# Recognizing the TRUD domain of tRNA pseudouridine synthase D

A site built from strands, loops and helices poses a mixed chemical problem: backbone groups need hydrogen-bond partners, nonpolar side chains need cover, and charges must be accommodated. Here the site lay on the TRUD domain of tRNA pseudouridine synthase D from Cellvibrio japonicus, and its partner was a 67-residue minibinder.

Target sequence: GVPNYFGEQRFGNAGRNLIEAESLLVGKKPYRDRQKRGLILSAARSYLFNQVLADRVRKGDWQISVAGEPCAYPSGPLWGRGRPLALVELLARETELLSSWRDWCNELEHVGTSQERRALLLAIKTPSYRWLVGD

Starting binder sequence: GRRELELVVELEIEISGRPPVRRTYRVRAPVEVDEDDPESEERIVRRAFLRVILQAIDEIDEEELRR

All structures were computed rather than measured, so every effect on binding is a prediction.

The binder's first strand ran along target residues Ala123 to Leu132, while its helix reached from target Trp131 to Phe6 and Arg10. Each design was made from, and compared with, the best so far, called the baseline.

## 1. Leu54Arg

With Leu54Arg introduced, the predicted affinity for the target rose sharply. The leucine, on the binder's helix, had made no steady contact, whereas arginine hydrogen-bonded to the backbone of target Tyr5, suggesting that this spot suited a hydrogen-bond donor. The change was carried forward.

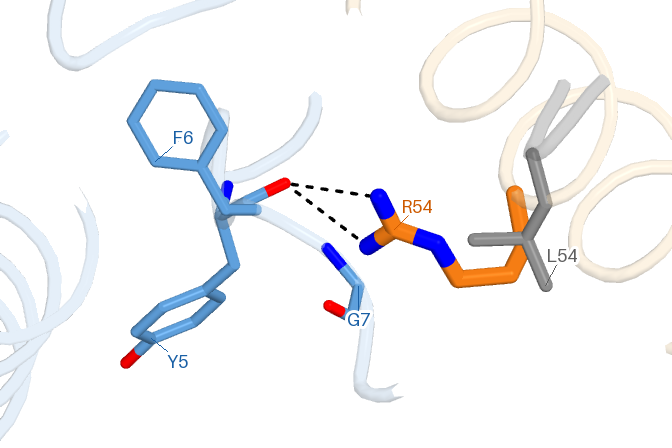
Leu54Arg beside target Tyr5, Phe6 and Gly7, with the old side chain gray, the new one orange and target residues blue. These views use one predicted model apiece and draw its polar contacts as dashes; the discussion ignores those that don't recur across predictions.

## 2. Asp61Ser/Leu65Ala

In terms of predicted binding, Asp61Ser/Leu65Ala made the binder far inferior to the baseline. On the helix, Asp61 had touched target Phe6, formed a backbone hydrogen bond with Arg10 and salt-bridged Arg118, while binder Leu65 rested against target Leu39. No reliable complex emerged with the smaller side chains, and neither change could be blamed alone.

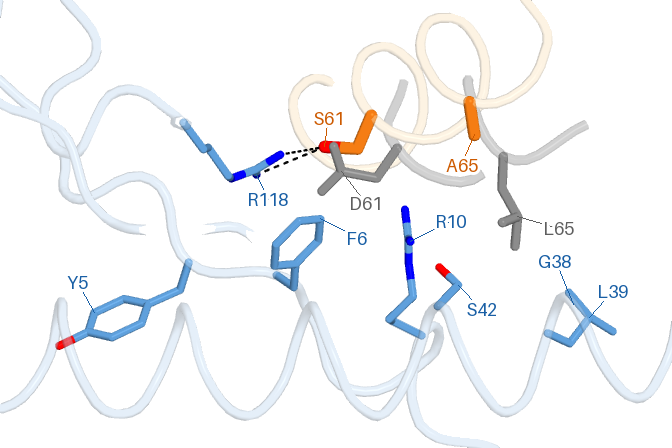
Asp61Ser/Leu65Ala with target Phe6, Arg10, Leu39 and Arg118.

## 3. Ile15His/Ile57Glu

There was reason to expect that Ile15His/Ile57Glu made binding much weaker. The binder's loop residue Ile15 had lain against target Glu116, and its helix residue Ile57 against target Leu122. A carboxylate beside leucine was plausibly costly, but the binder could not be placed with confidence and the two changes were not separated.

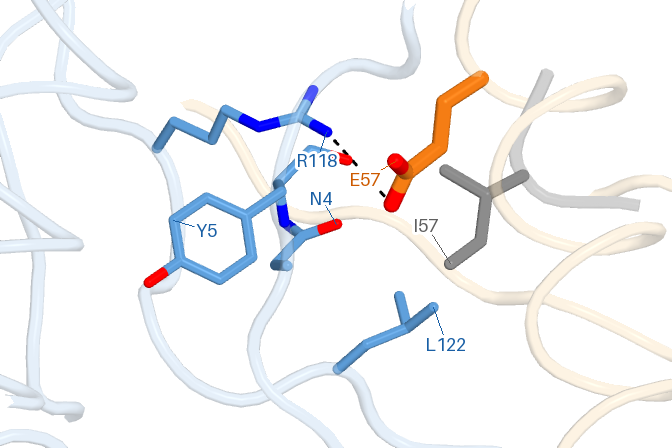
Ile57Glu near target Tyr5, Arg118 and Leu122.

## 4. Asp61Tyr

With Asp61Tyr introduced, the computed affinity fell steeply. No dependable binding geometry was found, although a bulky, neutral ring could not have reproduced the aspartate's salt bridge to target Arg118.

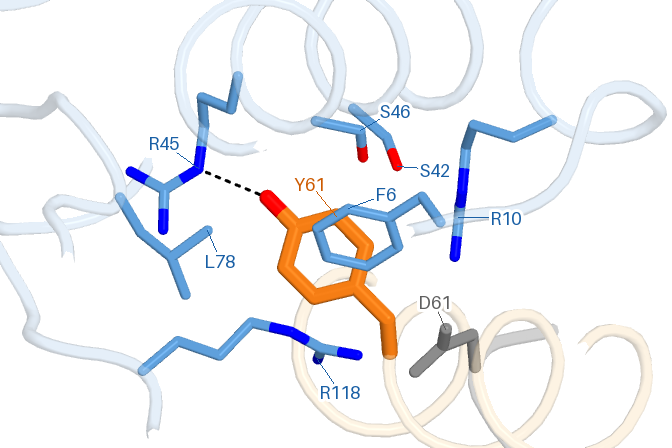
Asp61Tyr among target Phe6, Arg10, Ser42 and Arg118.

## 5. Ser16Pro

For modelled binding, Ser16Pro made the binder superior to the baseline. The loop serine had hydrogen-bonded to target Tyr73 and Arg117; proline instead nestled against Tyr73 and Ala119. The binder also shifted, its Glu6 now pairing with target Leu132 and its Val8 with target Arg130. Nonpolar contact or a stiffer loop may have helped, and proline was kept.

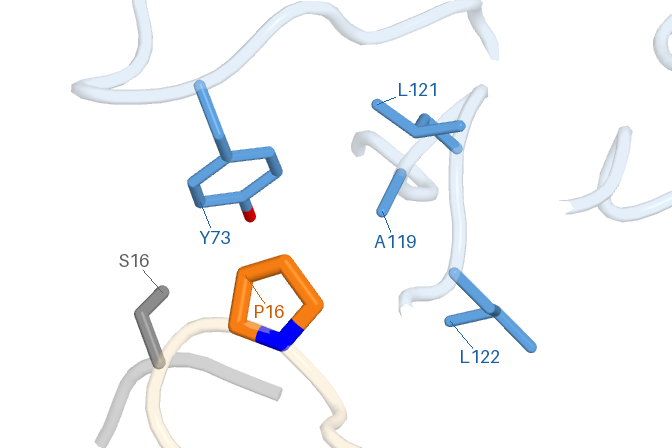
Ser16Pro near target Tyr73 and Ala119, with the old binder laid onto the new pose.

## 6. Val9Phe/Glu10Ser

Val9Phe/Glu10Ser was expected to make binding stronger. On the binder's first strand, valine had only grazed the target, whereas phenylalanine covered target Ile124 and Pro127. Position 10 switched its backbone pairing from target Ser128 to Lys125 as the strand returned to its starting register. Better nonpolar packing was a plausible cause, though neither change was isolated. Both joined the baseline.

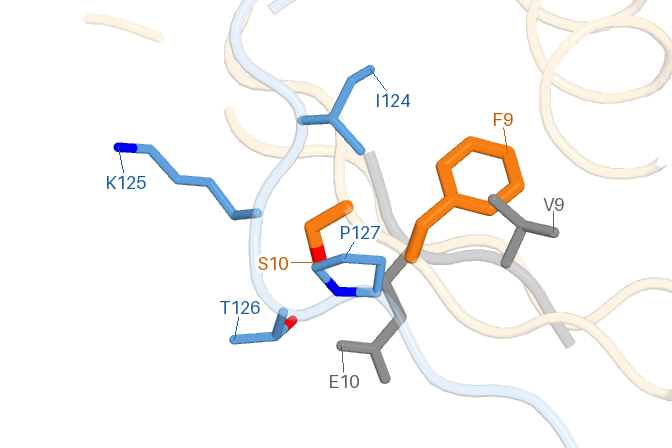
Val9Phe/Glu10Ser along target Ile124 to Pro127, with the old binder superposed on the new pose.

## 7. Glu4Asn

With Glu4Asn introduced, the predicted affinity held steady. Either residue at this strand position touched target Leu132 and paired with its backbone, so the charge seemed dispensable. The baseline kept glutamate.

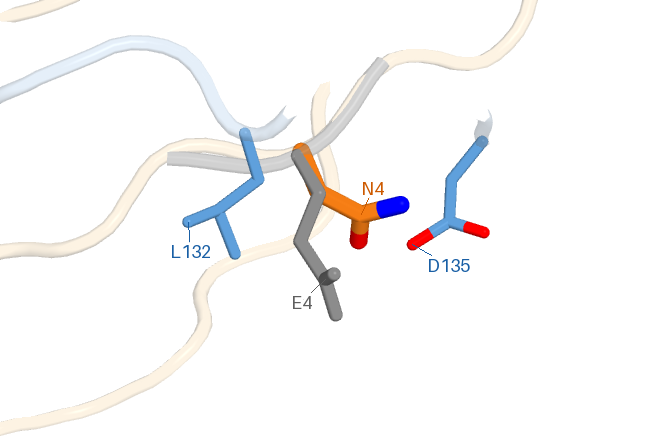
Glu4Asn beside target Leu132 and Asp135.

## 8. Arg54Gln

In terms of computed binding, Arg54Gln left the binder on par with the baseline. Glutamine preserved the hydrogen bond to the backbone of target Tyr5, implying that a donor mattered more than a positive charge. Arginine stayed.

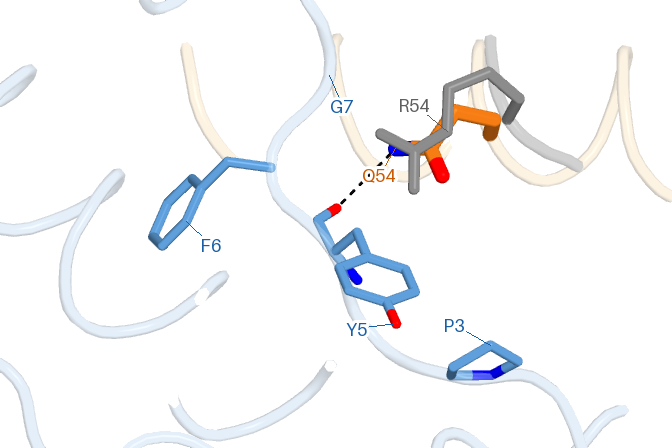
Arg54Gln near target Pro3, Tyr5 and Gly7.

## 9. Phe49Ile

There was reason to expect that Phe49Ile made binding weaker. From the helix, phenylalanine had spanned target Pro127, Ser128 and Tyr129; isoleucine reached only Pro127, and the binder's strand slipped in register. A broad ring apparently covered this stretch better.

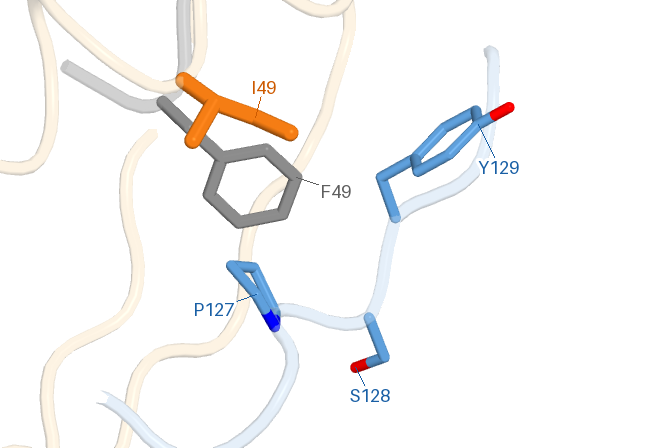
Phe49Ile against target Pro127, Ser128 and Tyr129.

## 10. Ser10Val/Glu62Gln

With Ser10Val/Glu62Gln introduced, the modelled affinity was essentially unchanged. Valine retained serine's packing and backbone bond with target Lys125, and helix position 62 remained at the fringe near target Arg10. Neither change was adopted.

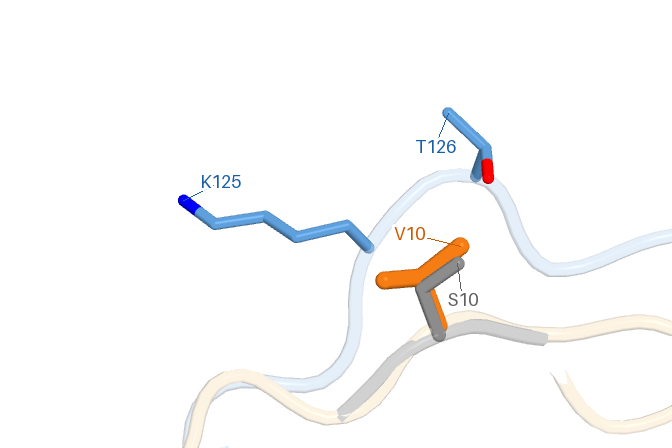
Ser10Val beside target Lys125 and Thr126.

## 11. Asp61Gln

As to predicted binding, Asp61Gln made the binder greatly inferior to the baseline. Glutamine kept the contacts with target Phe6 and Arg10 and added hydrogen bonds to the Tyr5 and Gly7 backbones, but the Arg118 salt bridge disappeared, as did some contacts along the binder's strand. Neutral hydrogen bonds seemed a poor substitute for the ion pair.

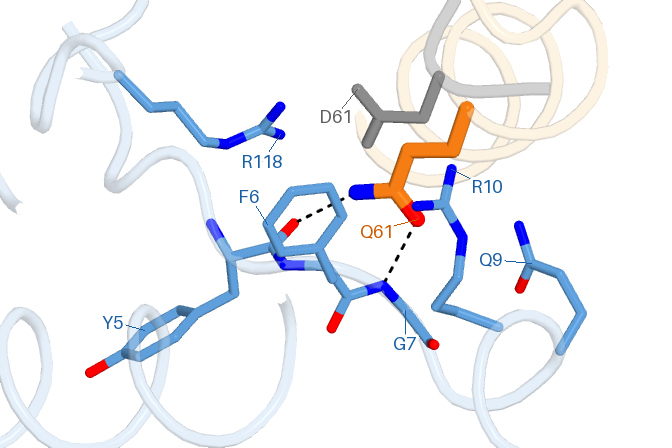
Asp61Gln among target Tyr5, Gly7, Arg10 and Arg118.

## 12. Arg54Leu

Arg54Leu was expected to make binding much weaker. The restored leucine merely brushed target Pro3, and its side chain could not hydrogen-bond to the backbone of target Tyr5. Together with the tolerance for glutamine, this supported the need for a polar donor.

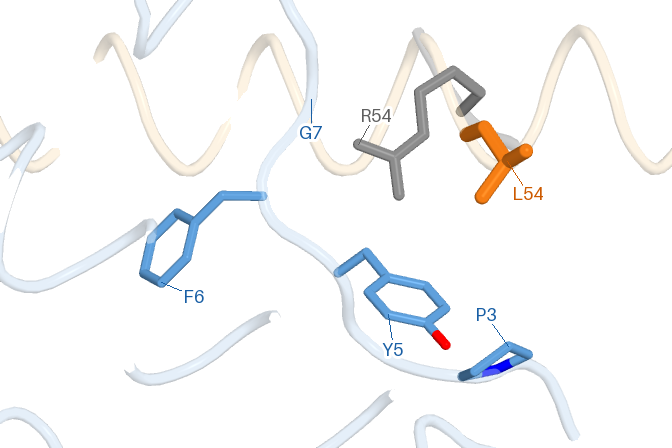
Arg54Leu near target Pro3 and Tyr5.

## 13. Asp58Asn

With Asp58Asn introduced, the computed affinity stayed level. This helix residue still lay against target Gln9, but its hydrogen bond moved from Gln9 to the Gly7 backbone, apparently an even trade. Aspartate was retained.

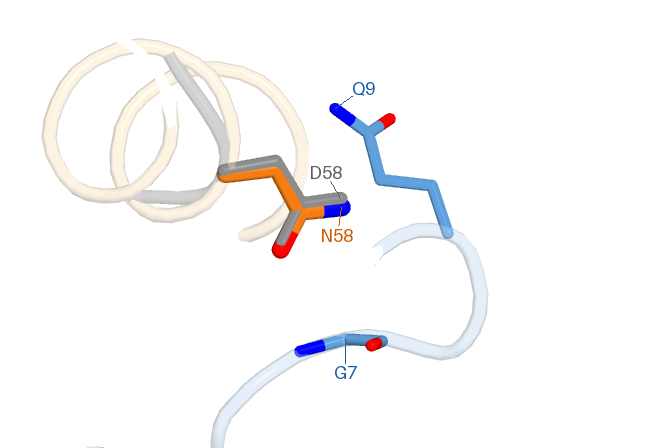
Asp58Asn beside target Gly7 and Gln9.

## 14. Leu5Glu

In terms of modelled binding, Leu5Glu made the binder inferior to the baseline. The strand leucine had contacted target Tyr129 and Trp131; glutamate kept only Trp131, and the binder shifted. That aromatic surface probably preferred hydrocarbon to a charge.

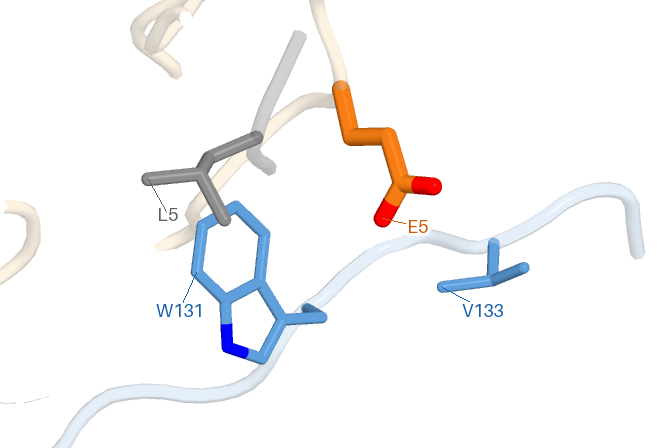
Leu5Glu near target Trp131 and Val133, with the old binder laid onto the new pose.

## 15. Glu4Tyr/Val45Trp

There was reason to expect that Glu4Tyr/Val45Trp weakened binding. Position 4 moved from target Leu132 to Gly134 and Asp135 as the strand changed register, while tryptophan on the helix met target Tyr129 as valine had. Added bulk may have displaced the binder, but either change could have been responsible.

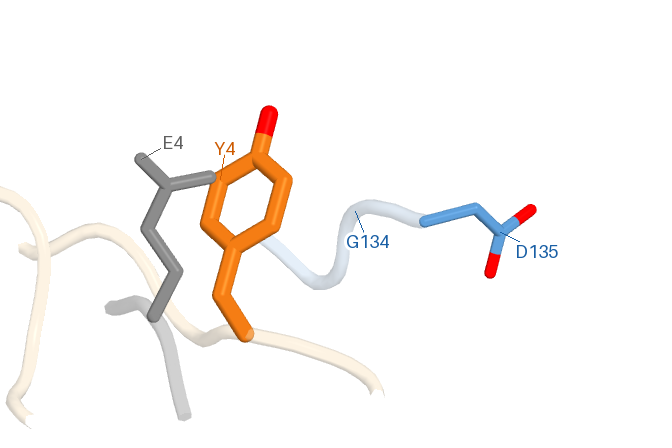
Glu4Tyr near target Gly134 and Asp135, with the old binder superposed on the new pose.

## 16. Glu12Ile/Glu41Gln

With Glu12Ile/Glu41Gln introduced, the predicted affinity hardly moved. Isoleucine maintained the strand's backbone bond to target Ala123 and replaced a salt bridge to Lys125 with packing. On the helix, glutamine lost target Tyr129 but still touched Trp131. The lost interactions seemed minor or compensated, and the baseline stood.

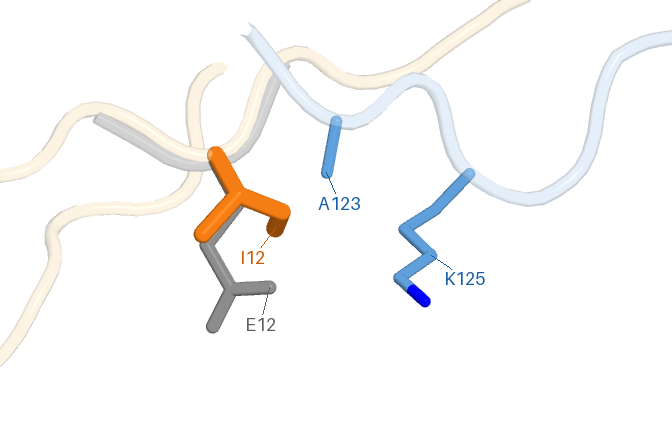
Glu12Ile beside target Ala123 and Lys125.

## 17. Glu6Gly/Glu62Ile

For computed binding, Glu6Gly/Glu62Ile made the binder far inferior to the baseline. Glycine gave up the salt bridge to target Arg130 and the packing against Arg130 and Leu132, and the strand slid. Binder position 62 remained peripheral. The contacts, and glycine's low strand propensity, pointed toward position 6, although that change was never tested alone.

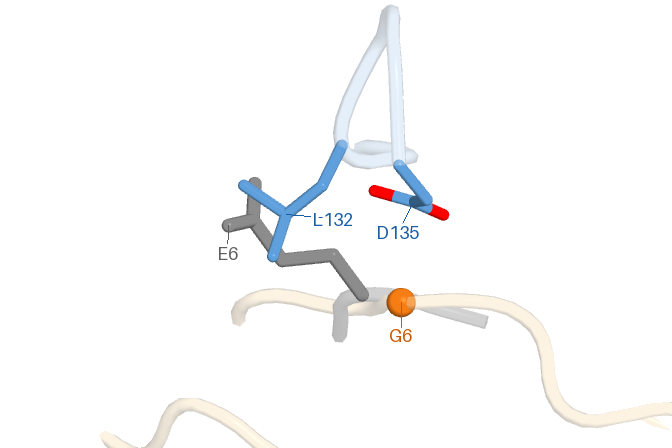
Glu6Gly near target Leu132 and Asp135, with the old binder laid onto the new pose.

## 18. Val8Asp/Glu14Gln

Val8Asp/Glu14Gln was expected to make binding neither stronger nor weaker. Strand position 8 engaged target Ser128 through its backbone, which probably explained its tolerance. The loop glutamine kept contact with target Tyr73 and added Ala119. Neither change was carried forward.

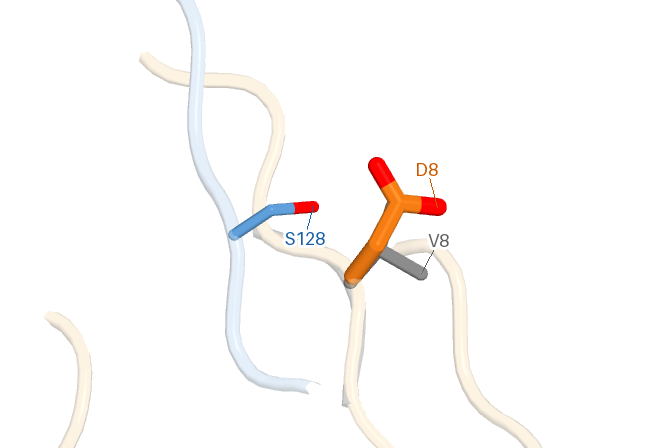
Val8Asp beside target Ser128.

## 19. Ile44Leu/Asp61Trp

With Ile44Leu/Asp61Trp introduced, the modelled affinity dropped greatly, and no trustworthy complex was obtained. On the helix, Ile44 had scarcely reached target Trp131. Given the single changes at position 61, losing the aspartate that paired with target Arg118 was the likelier cause.

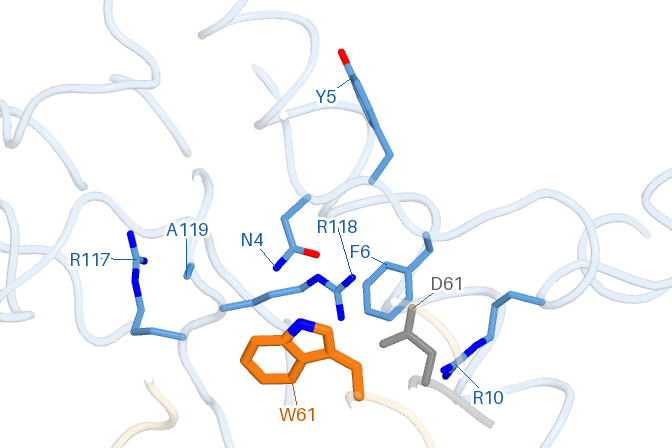
Asp61Trp among target Phe6, Arg10 and Arg118.

## What the site favored

The best design overall was design 6, which carried Val9Phe/Glu10Ser/Ser16Pro/Leu54Arg and was predicted to bind far better than the start, through a confidently modelled interface.

Final binder sequence: GRRELELVFSLEIEIPGRPPVRRTYRVRAPVEVDEDDPESEERIVRRAFLRVIRQAIDEIDEEELRR

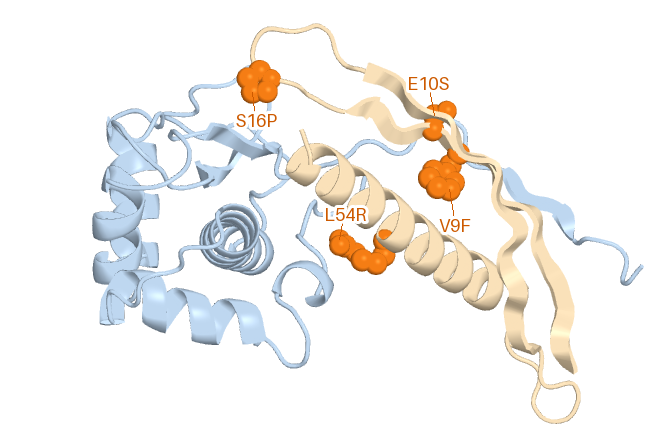
The final complex, with the target pale blue, the binder pale orange and side chains that differ from the start as orange spheres.

On the binder's helix, the predictions favored aspartate at 61, paired with target Arg118, and a donor such as arginine or glutamine at 54, reaching the backbone of target Tyr5. They preferred phenylalanine at 49 over target Pro127 to Tyr129, leucine at strand position 5 against target Tyr129 and Trp131, and proline at loop position 16. Evidence from paired changes, and thus less certain, supported phenylalanine at 9, glutamate at 6 opposite target Arg130, and isoleucine at 57 against target Leu122.

Binder positions 8, 10 and 12, which paired through their backbones, accepted quite different side chains, and positions 4, 14, 41, 58 and 62 tolerated an amide in place of an acid. The predictions argued against a neutral or bulky replacement at 61, leucine at 54, a smaller side chain at 49, a carboxylate against the target's nonpolar patches and, more tentatively, glycine in the pairing strand.